# Reading the interface of a minibinder for a YraN family protein

The starting design is a 68-residue minibinder that lays two helices against its target, a YraN family protein from Terriglobus.

Starting design: PKEKYIRRVIKAIVKLIKKIKAAKKELKKAKDDGDDDEVEEIEKKLRKYEKNLKQQIEQLLELLMDML

Target: MRPWLRLCEASLDALAGLRSRRDRSTAGRRRALGEAGERRAYFHLRRLGYVIVARQWQAPNLDGEVDLIAWQGETLCFIEVKSRAARDRYAPERLIDGNKRTALRRMARAYVRGLYNDGDPLPDMRADVVTALRLRREWRVQVQADAFSLRSD

The predicted pose of the binder on its target:
């Protein structure tokens, strides 16, 4: 199974490289960085035992999307991926701002309402952040599990 | 171990298909009523549902491939 995952990741890397060469604008480079970072997060989380059930998920009545949704055991994780290039000298993991937290809470509620009927017990839910740092020849991926509460405070 | 997650994904897909069918009925009614604003709103919702359905089918296939 791991050889198949490595082949899938390598094939997607090659395809992304071809697309990046077609769009070399600043916006194109930023989009390529984000796509590569999400791909790295996807495979990293799978290697950690997360079971990915949705990507770029969109609620019907809300703007925006959730980067990844996954089970870790019996906890439903809503995952934001932050991609950075090595030149970005930010402090260690920055908190997601209040507007982003509110949006993610709304998206999480929309997702579970689409799956569970009234009166069904809801799973434990968690927000995770994955930071994908692009270095010269490698990616470094760090998972901050339970990065913030999905409860309204 | 992974069988429970596959069942959850299939359940999500079935519920999403039901939502798509319901939205398509609403769309037909909105078109018959000539409510252009409602038509546009429902079409936007359908595009999101159909994108989600494609992604969830792809994830189901990935889970099934992991079992092989």
């Amino acid at each position: 199974m791991r050889p198949w995952l490595r082949l899938c990741e390598a094939s997607l890397d090659a395809l992304a490289g071809l697309r990046s060469r077609r769009d070399r604008s600043t916006a194109g480079r930023r989009r390529a960085l984000g796509e590569a970072g999400e791909r790295r997060a996807y495979f990293h989380l799978r290697r950690l035992g997360y079971v990915i059930v949705a990507r770029q998920w969109q609620a019907p009545n809300l703007d925006g999307e959730v980067d990844l949704i996954a089970w870790q055991g019996e906890t439903l994780c809503f995952i934001e991926v932050k991609s950075r290039a090595a030149r970005d000298r930010y402090a260690p993991e920055r908190l997601i701002d209040g507007n982003k937290r509110t949006a993610l809470r709304r998206m999480a509620r929309a997702y579970v309402r689409g799956l569970y009927n009234d009166g069904d017990p809801l799973p434990d839910m968690r927000a995770d952040v994955v930071t994908a740092l692009r270095l010269r020849r490698e990616w470094r991926v760090q998972v901050q599990a339970d990065a913030f509460s999905l409860r309204s405070d | 171990p992974k069988e429970k997650y596959i069942r959850r994904v299939i359940k999500a897909i079935v519920k999403l298909i039901k939502k798509i069918k319901a939205a398509k009925k609403e769309l037909k009614k909105a078109k018959d009523d000539g409510d252009d604003d409602e038509v546009e709103e429902i079409e936007k919702k359908l595009r999101k549902y159909e994108k989600n359905l494609k992604q969830q089918i792809e994830q189901l296939l990935e889970l099934l491939m992991d079992m092989l």

Helix 1 sits against target Val51, Val53, Trp71 and Leu115. Helix 2 runs from the target loop around Pro60, along a strand, to target Tyr42 and Arg46.

Every structure here is predicted, and every binding outcome is inferred from those models rather than measured. Each variant mutates the running best, initially the starting design.

## 1. Y5N+K48I

Problem: What does Y5N+K48I, one mutation in each helix, do?

Solution: The variant is inferior by the score. Binder Asn5 keeps tyrosine's contact with target Val51 but loses Trp71 and the hydrogen bond to Gly73. Binder Ile48 gives up lysine's hydrogen bonds to the target loop backbone. This pair alone cannot show which change matters.

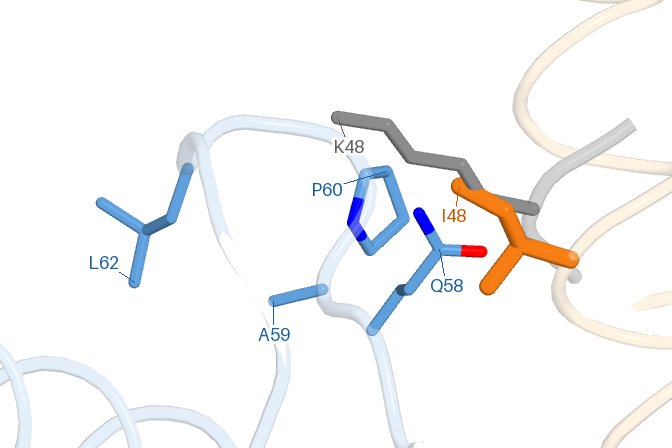
K48I beside target Gln58, Ala59, Pro60 and Leu62, with the old side chain gray, the new one orange and the target blue. Here and below, any dashes link polar atoms that lie close in one sampled model; a bond that most other predictions lack is treated as absent in the text.

## 2. K48I

Problem: How does K48I fare alone?

Solution: It is about level by the score and is not kept. Isoleucine rests against target Gln58, Ala59 and Pro60, and lysine's backbone hydrogen bonds seem dispensable. That implicates Y5N in the previous loss.

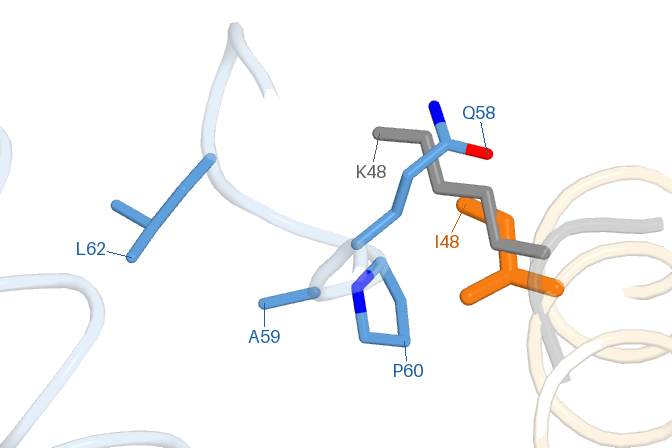
K48I at target Gln58, Ala59, Pro60 and Leu62.

## 3. N52Q

Problem: What happens when N52Q lengthens an amide side chain on helix 2?

Solution: A much weaker binder is expected. Like asparagine, glutamine touches target Trp57 and hydrogen-bonds to the Gln58 backbone. However, binder Gln59 loses its hydrogen bonds to target Tyr42 and Ile52, while contacts form at target Arg55. The extra methylene may displace the helix.

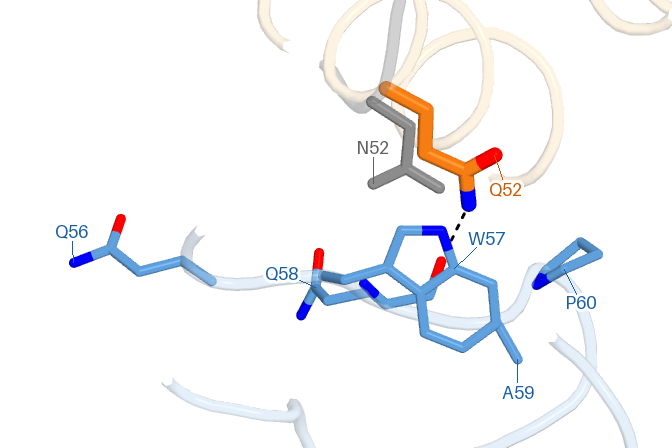
N52Q beside target Trp57 and Gln58.

## 4. V9P

Problem: How does V9P, in helix 1, compare?

Solution: By the score, it is inferior. Valine lies against target Val53, whereas proline only grazes Leu115, and binder Arg8 loses its hold on target Trp71 and Glu74. Proline, which lacks a backbone NH, may distort this turn.

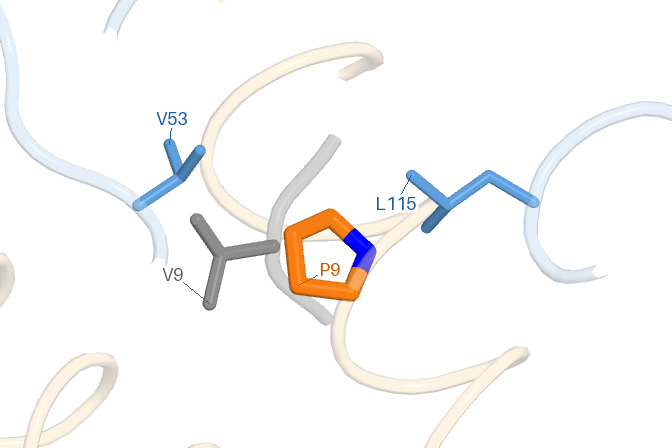
V9P with target Val53 and Leu115.

## 5. A12P

Problem: What does A12P do, one turn further along?

Solution: It is superior by the score and becomes the running best. Proline touches target Leu115, as alanine does. Binder Arg8 gains a hydrogen bond to target Gly73, and binder Asp66 a salt bridge to target Arg2, but other hydrogen bonds vanish. The contacts do not clearly explain the gain.

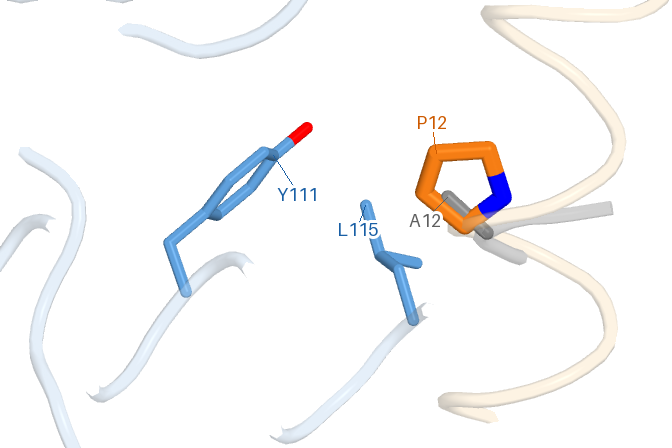
A12P near target Tyr111 and Leu115.

## 6. Q55K+D66E

Problem: What follows from Q55K+D66E in helix 2?

Solution: The variant is far inferior by the score. Binder Lys55 trades contact with target Arg55 for a hydrogen bond to target Gln56, while binder Glu66 retains the salt bridges to target Arg2 and Arg46. Positive charge near Arg55 may be unfavorable, but neither mutation is isolated.

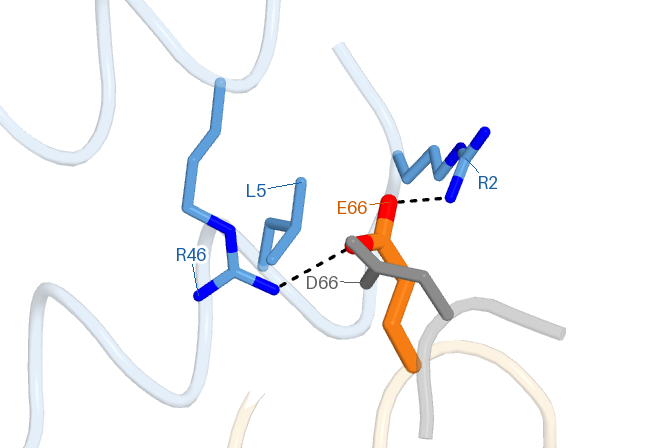
D66E with target Arg2, Leu5 and Arg46.

## 7. D66L

Problem: How does D66L, near the binder's C terminus, fare?

Solution: It is expected to be a far weaker binder. Leucine meets target Trp4, Leu5 and Arg46 but cannot form aspartate's salt bridges to Arg2 and Arg46. Nonpolar contact apparently cannot replace charge pairing here.

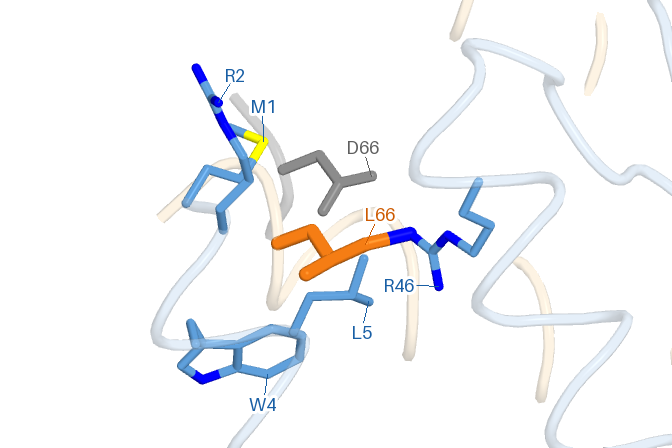
D66L among target Arg2, Trp4, Leu5 and Arg46.

## 8. Y49F+Q56F

Problem: What comes of placing phenylalanines on helix 2 with Y49F+Q56F?

Solution: The prediction is a weaker binder. Binder Phe49 preserves the contact with target Pro60, and binder Phe56 reaches beyond target Ala54 to Trp57 and Tyr111. The added packing leaves the decline unexplained.

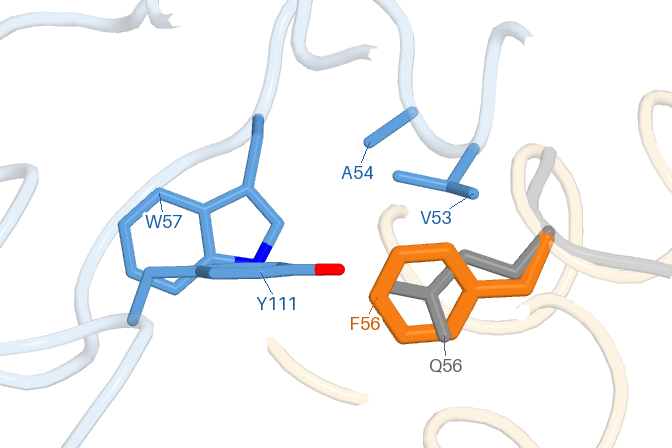
Q56F beside target Ala54, Trp57 and Tyr111.

## 9. N52R+Q55L

Problem: Where does N52R+Q55L stand?

Solution: It is markedly inferior by the score. Binder Arg52 retains the contacts with target Trp57 and Gln58, but binder Leu55 only brushes target Arg55, and binder Lys45 leaves target Pro60. Arginine's length may unsettle the fit, though either mutation could be responsible.

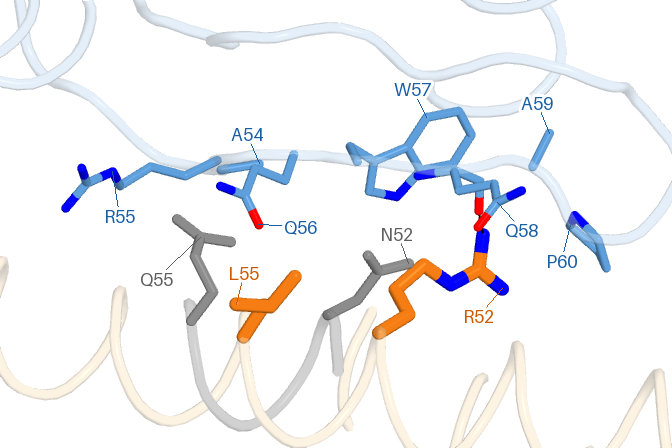
N52R+Q55L along target Arg55, Gln56, Trp57 and Gln58.

## 10. K15R+Q59F

Problem: What is the effect of K15R+Q59F?

Solution: Much weaker binding is predicted. Binder Arg15 stays on target Leu115 and adds a hydrogen bond to the Gly114 backbone. Binder Phe59 covers the target strand from Ile52 to Arg55 but loses glutamine's hydrogen bond to target Tyr42. That site may prefer a polar group, although the two effects are not separated.

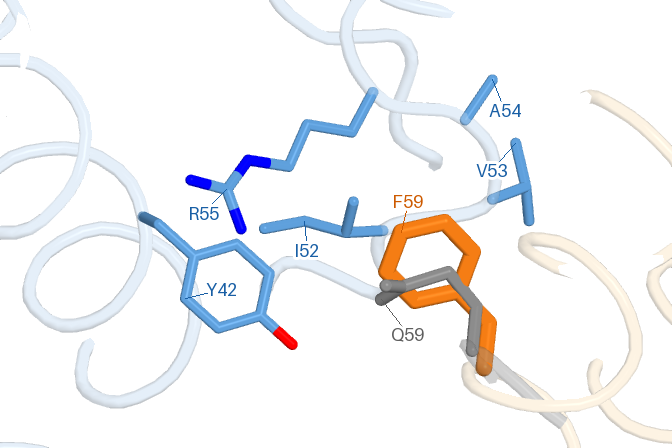
Q59F against target Tyr42, Ile52, Val53 and Arg55.

## 11. Q59E+E62M

Problem: What happens when Q59E+E62M moves a negative charge along helix 2?

Solution: A stronger binder is expected, and both mutations join the running best. Binder Glu59 keeps the hydrogen bond to target Tyr42 and adds salt bridges to Arg46 and Arg55. Binder Met62 surrenders a salt bridge to target Arg46 but settles against Trp4, Cys8, Tyr42 and Arg46. The two plausibly cooperate, one pairing charges while the other covers nonpolar surface.

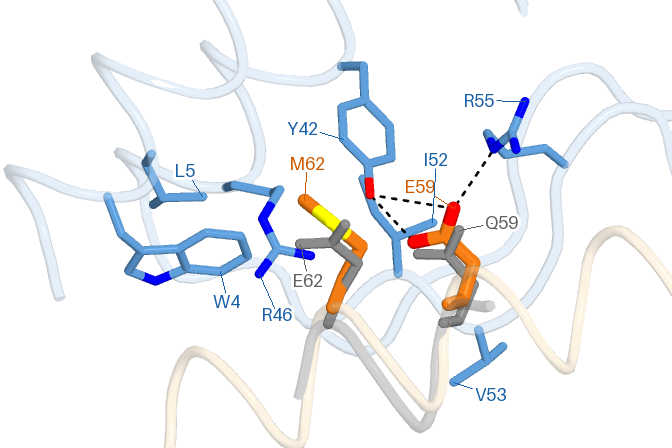
Q59E+E62M with target Trp4, Tyr42, Arg46 and Arg55.

## 12. K48N+E58W

Problem: How does K48N+E58W compare?

Solution: This pair is inferior by the score. Binder Asn48 still touches target Pro60 and now bonds to the Gln58 backbone. Binder Trp58 exchanges a salt bridge with target Arg55 for glancing contact, a plausible but unisolated cause.

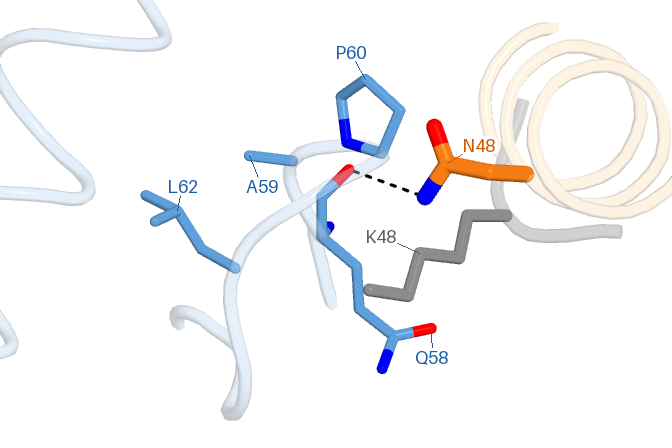
K48N beside target Gln58 and Pro60.

## 13. N52V+E59R

Problem: What does N52V+E59R do to helix 2's fit?

Solution: The variant is far inferior by the score. It cannot be placed reliably on the target, so its contacts are unknown. Valine's side chain cannot reproduce the hydrogen bond to target Gln58, and arginine would put positive charge near target Arg46 and Arg55. Either could be costly.

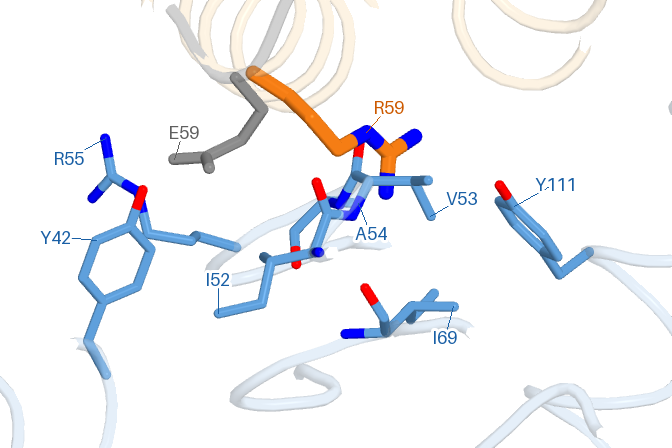
E59R, overlaid on the earlier design's pose, near target Tyr42, Ile52 and Arg55.

## 14. K48I

Problem: How does K48I fare in the current running best?

Solution: Predicted binding is essentially unchanged, so binder Lys48 stays. Isoleucine again forfeits the backbone hydrogen bonds while touching target Gln58 and Pro60. Binder Lys51 gains a hydrogen bond to target Gln58, perhaps compensating.

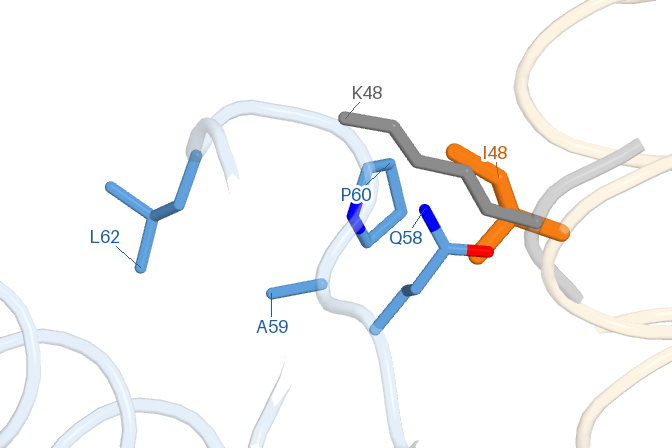
K48I against target Gln58, Ala59, Pro60 and Leu62.

## 15. N52Q

Problem: What does N52Q do with binder Glu59 and Met62 present?

Solution: It is expected to be a weaker binder. Its own contacts persist, but binder Lys51, Gln55 and Gln56 lose interactions with target Glu65, Arg55 and Ala54, respectively. Again, the longer side chain seems to disturb its neighbors.

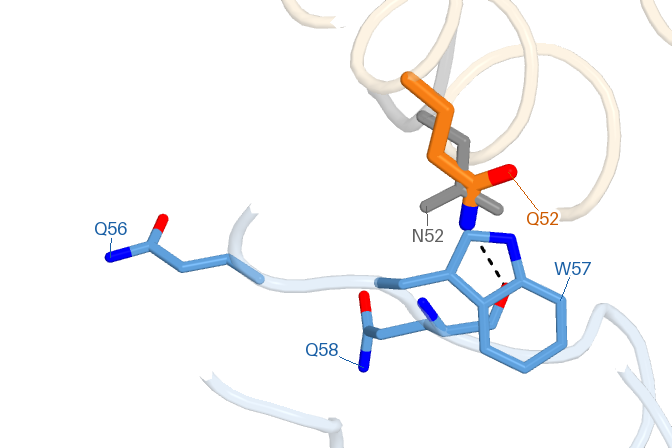
N52Q with target Gln56, Trp57 and Gln58.

## 16. P12Y

Problem: What results when P12Y puts an aromatic ring on helix 1?

Solution: The result is inferior by the score. Tyrosine keeps target Leu115, reaches Tyr111 and Gly114, and hydrogen-bonds to Trp57. Meanwhile, binder Gln56 and Glu59 lose contact with target Ala54 and Ile52, suggesting that the bulk nudges helix 2 off the strand.

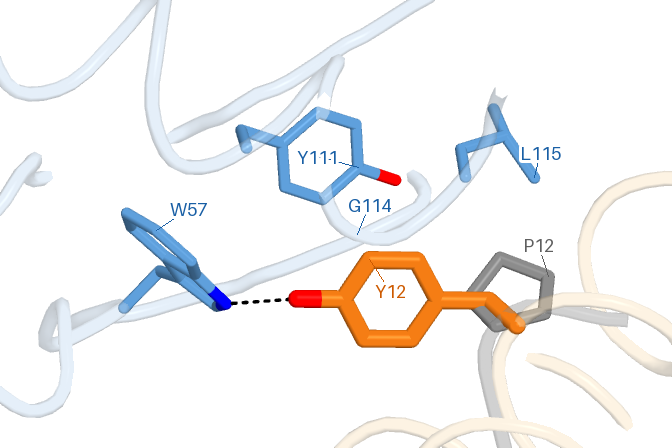
P12Y among target Trp57, Tyr111, Gly114 and Leu115.

## 17. Y5D+K48I

Problem: Where does Y5D+K48I stand?

Solution: It is superior by the score, and both mutations are kept. Binder Asp5 touches target Val51, tyrosine's only partner by this stage. Binder Ile48 lies on the target loop without lysine's hydrogen bonds, while binder Lys11 gains contact with target Leu115. Since K48I alone is neutral, Y5D probably drives the gain, alone or in combination, though its contacts do not show why.

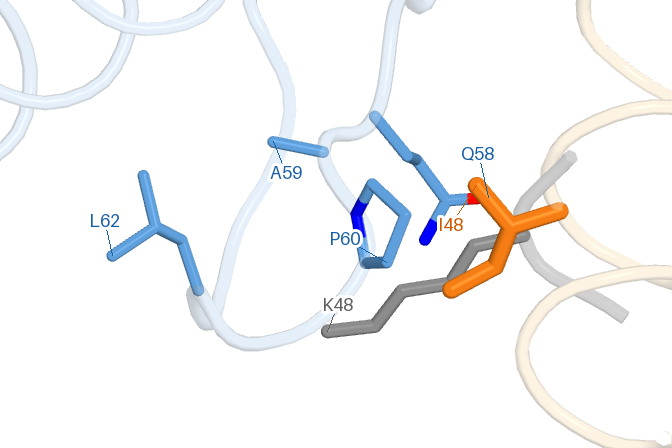
K48I alongside target Gln58, Ala59, Pro60 and Leu62.

## The resulting design

The overall best is variant 17, which carries Y5D+A12P+K48I+Q59E+E62M. It is expected to be a much stronger binder than the start, and its interface is modelled with confidence.

Final design: PKEKDIRRVIKPIVKLIKKIKAAKKELKKAKDDGDDDEVEEIEKKLRIYEKNLKQQIEELLMLLMDML

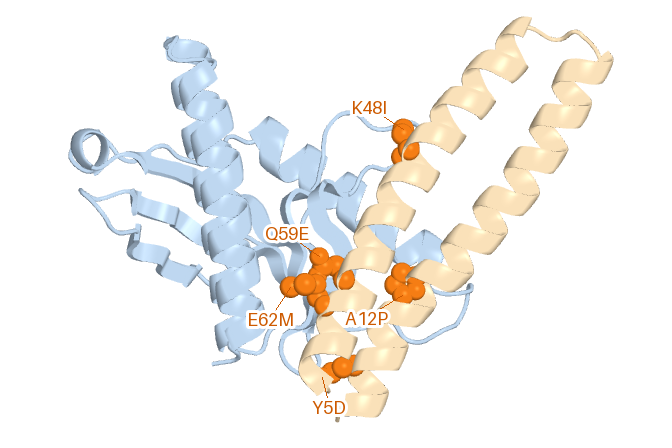
The whole final complex, with the target pale blue, the binder pale orange and the mutated side chains as orange spheres.

## What this target wants from a binder

On helix 2, the predictions favor acids facing the target's arginines: binder Glu58 and Glu59 at target Arg55, and binder Asp66 at target Arg46. Glu59 also hydrogen-bonds to target Tyr42 and is favored together with nonpolar binder Met62, which covers target Trp4, Tyr42 and Phe43. Binder position 52 suits a short amide, asparagine, bonded to the target Gln58 backbone, while position 48 accepts lysine or isoleucine.

On helix 1, they favor valine at 9, compact proline at 12 against target Leu115, and aspartate at 5 in the company of Ile48. Binder Lys4 and Arg8 pair with target Glu74, though neither is tested by mutation.

The predictions argue against lengthening binder residue 52, making 66 nonpolar, or placing proline at 9 or tyrosine at 12. Aromatics at 58 or 59 and positive charge at 55 or 59 also look unfavorable, but are seen only in paired mutations. Extra packing alone does not ensure stronger predicted binding, especially when it costs polar contacts.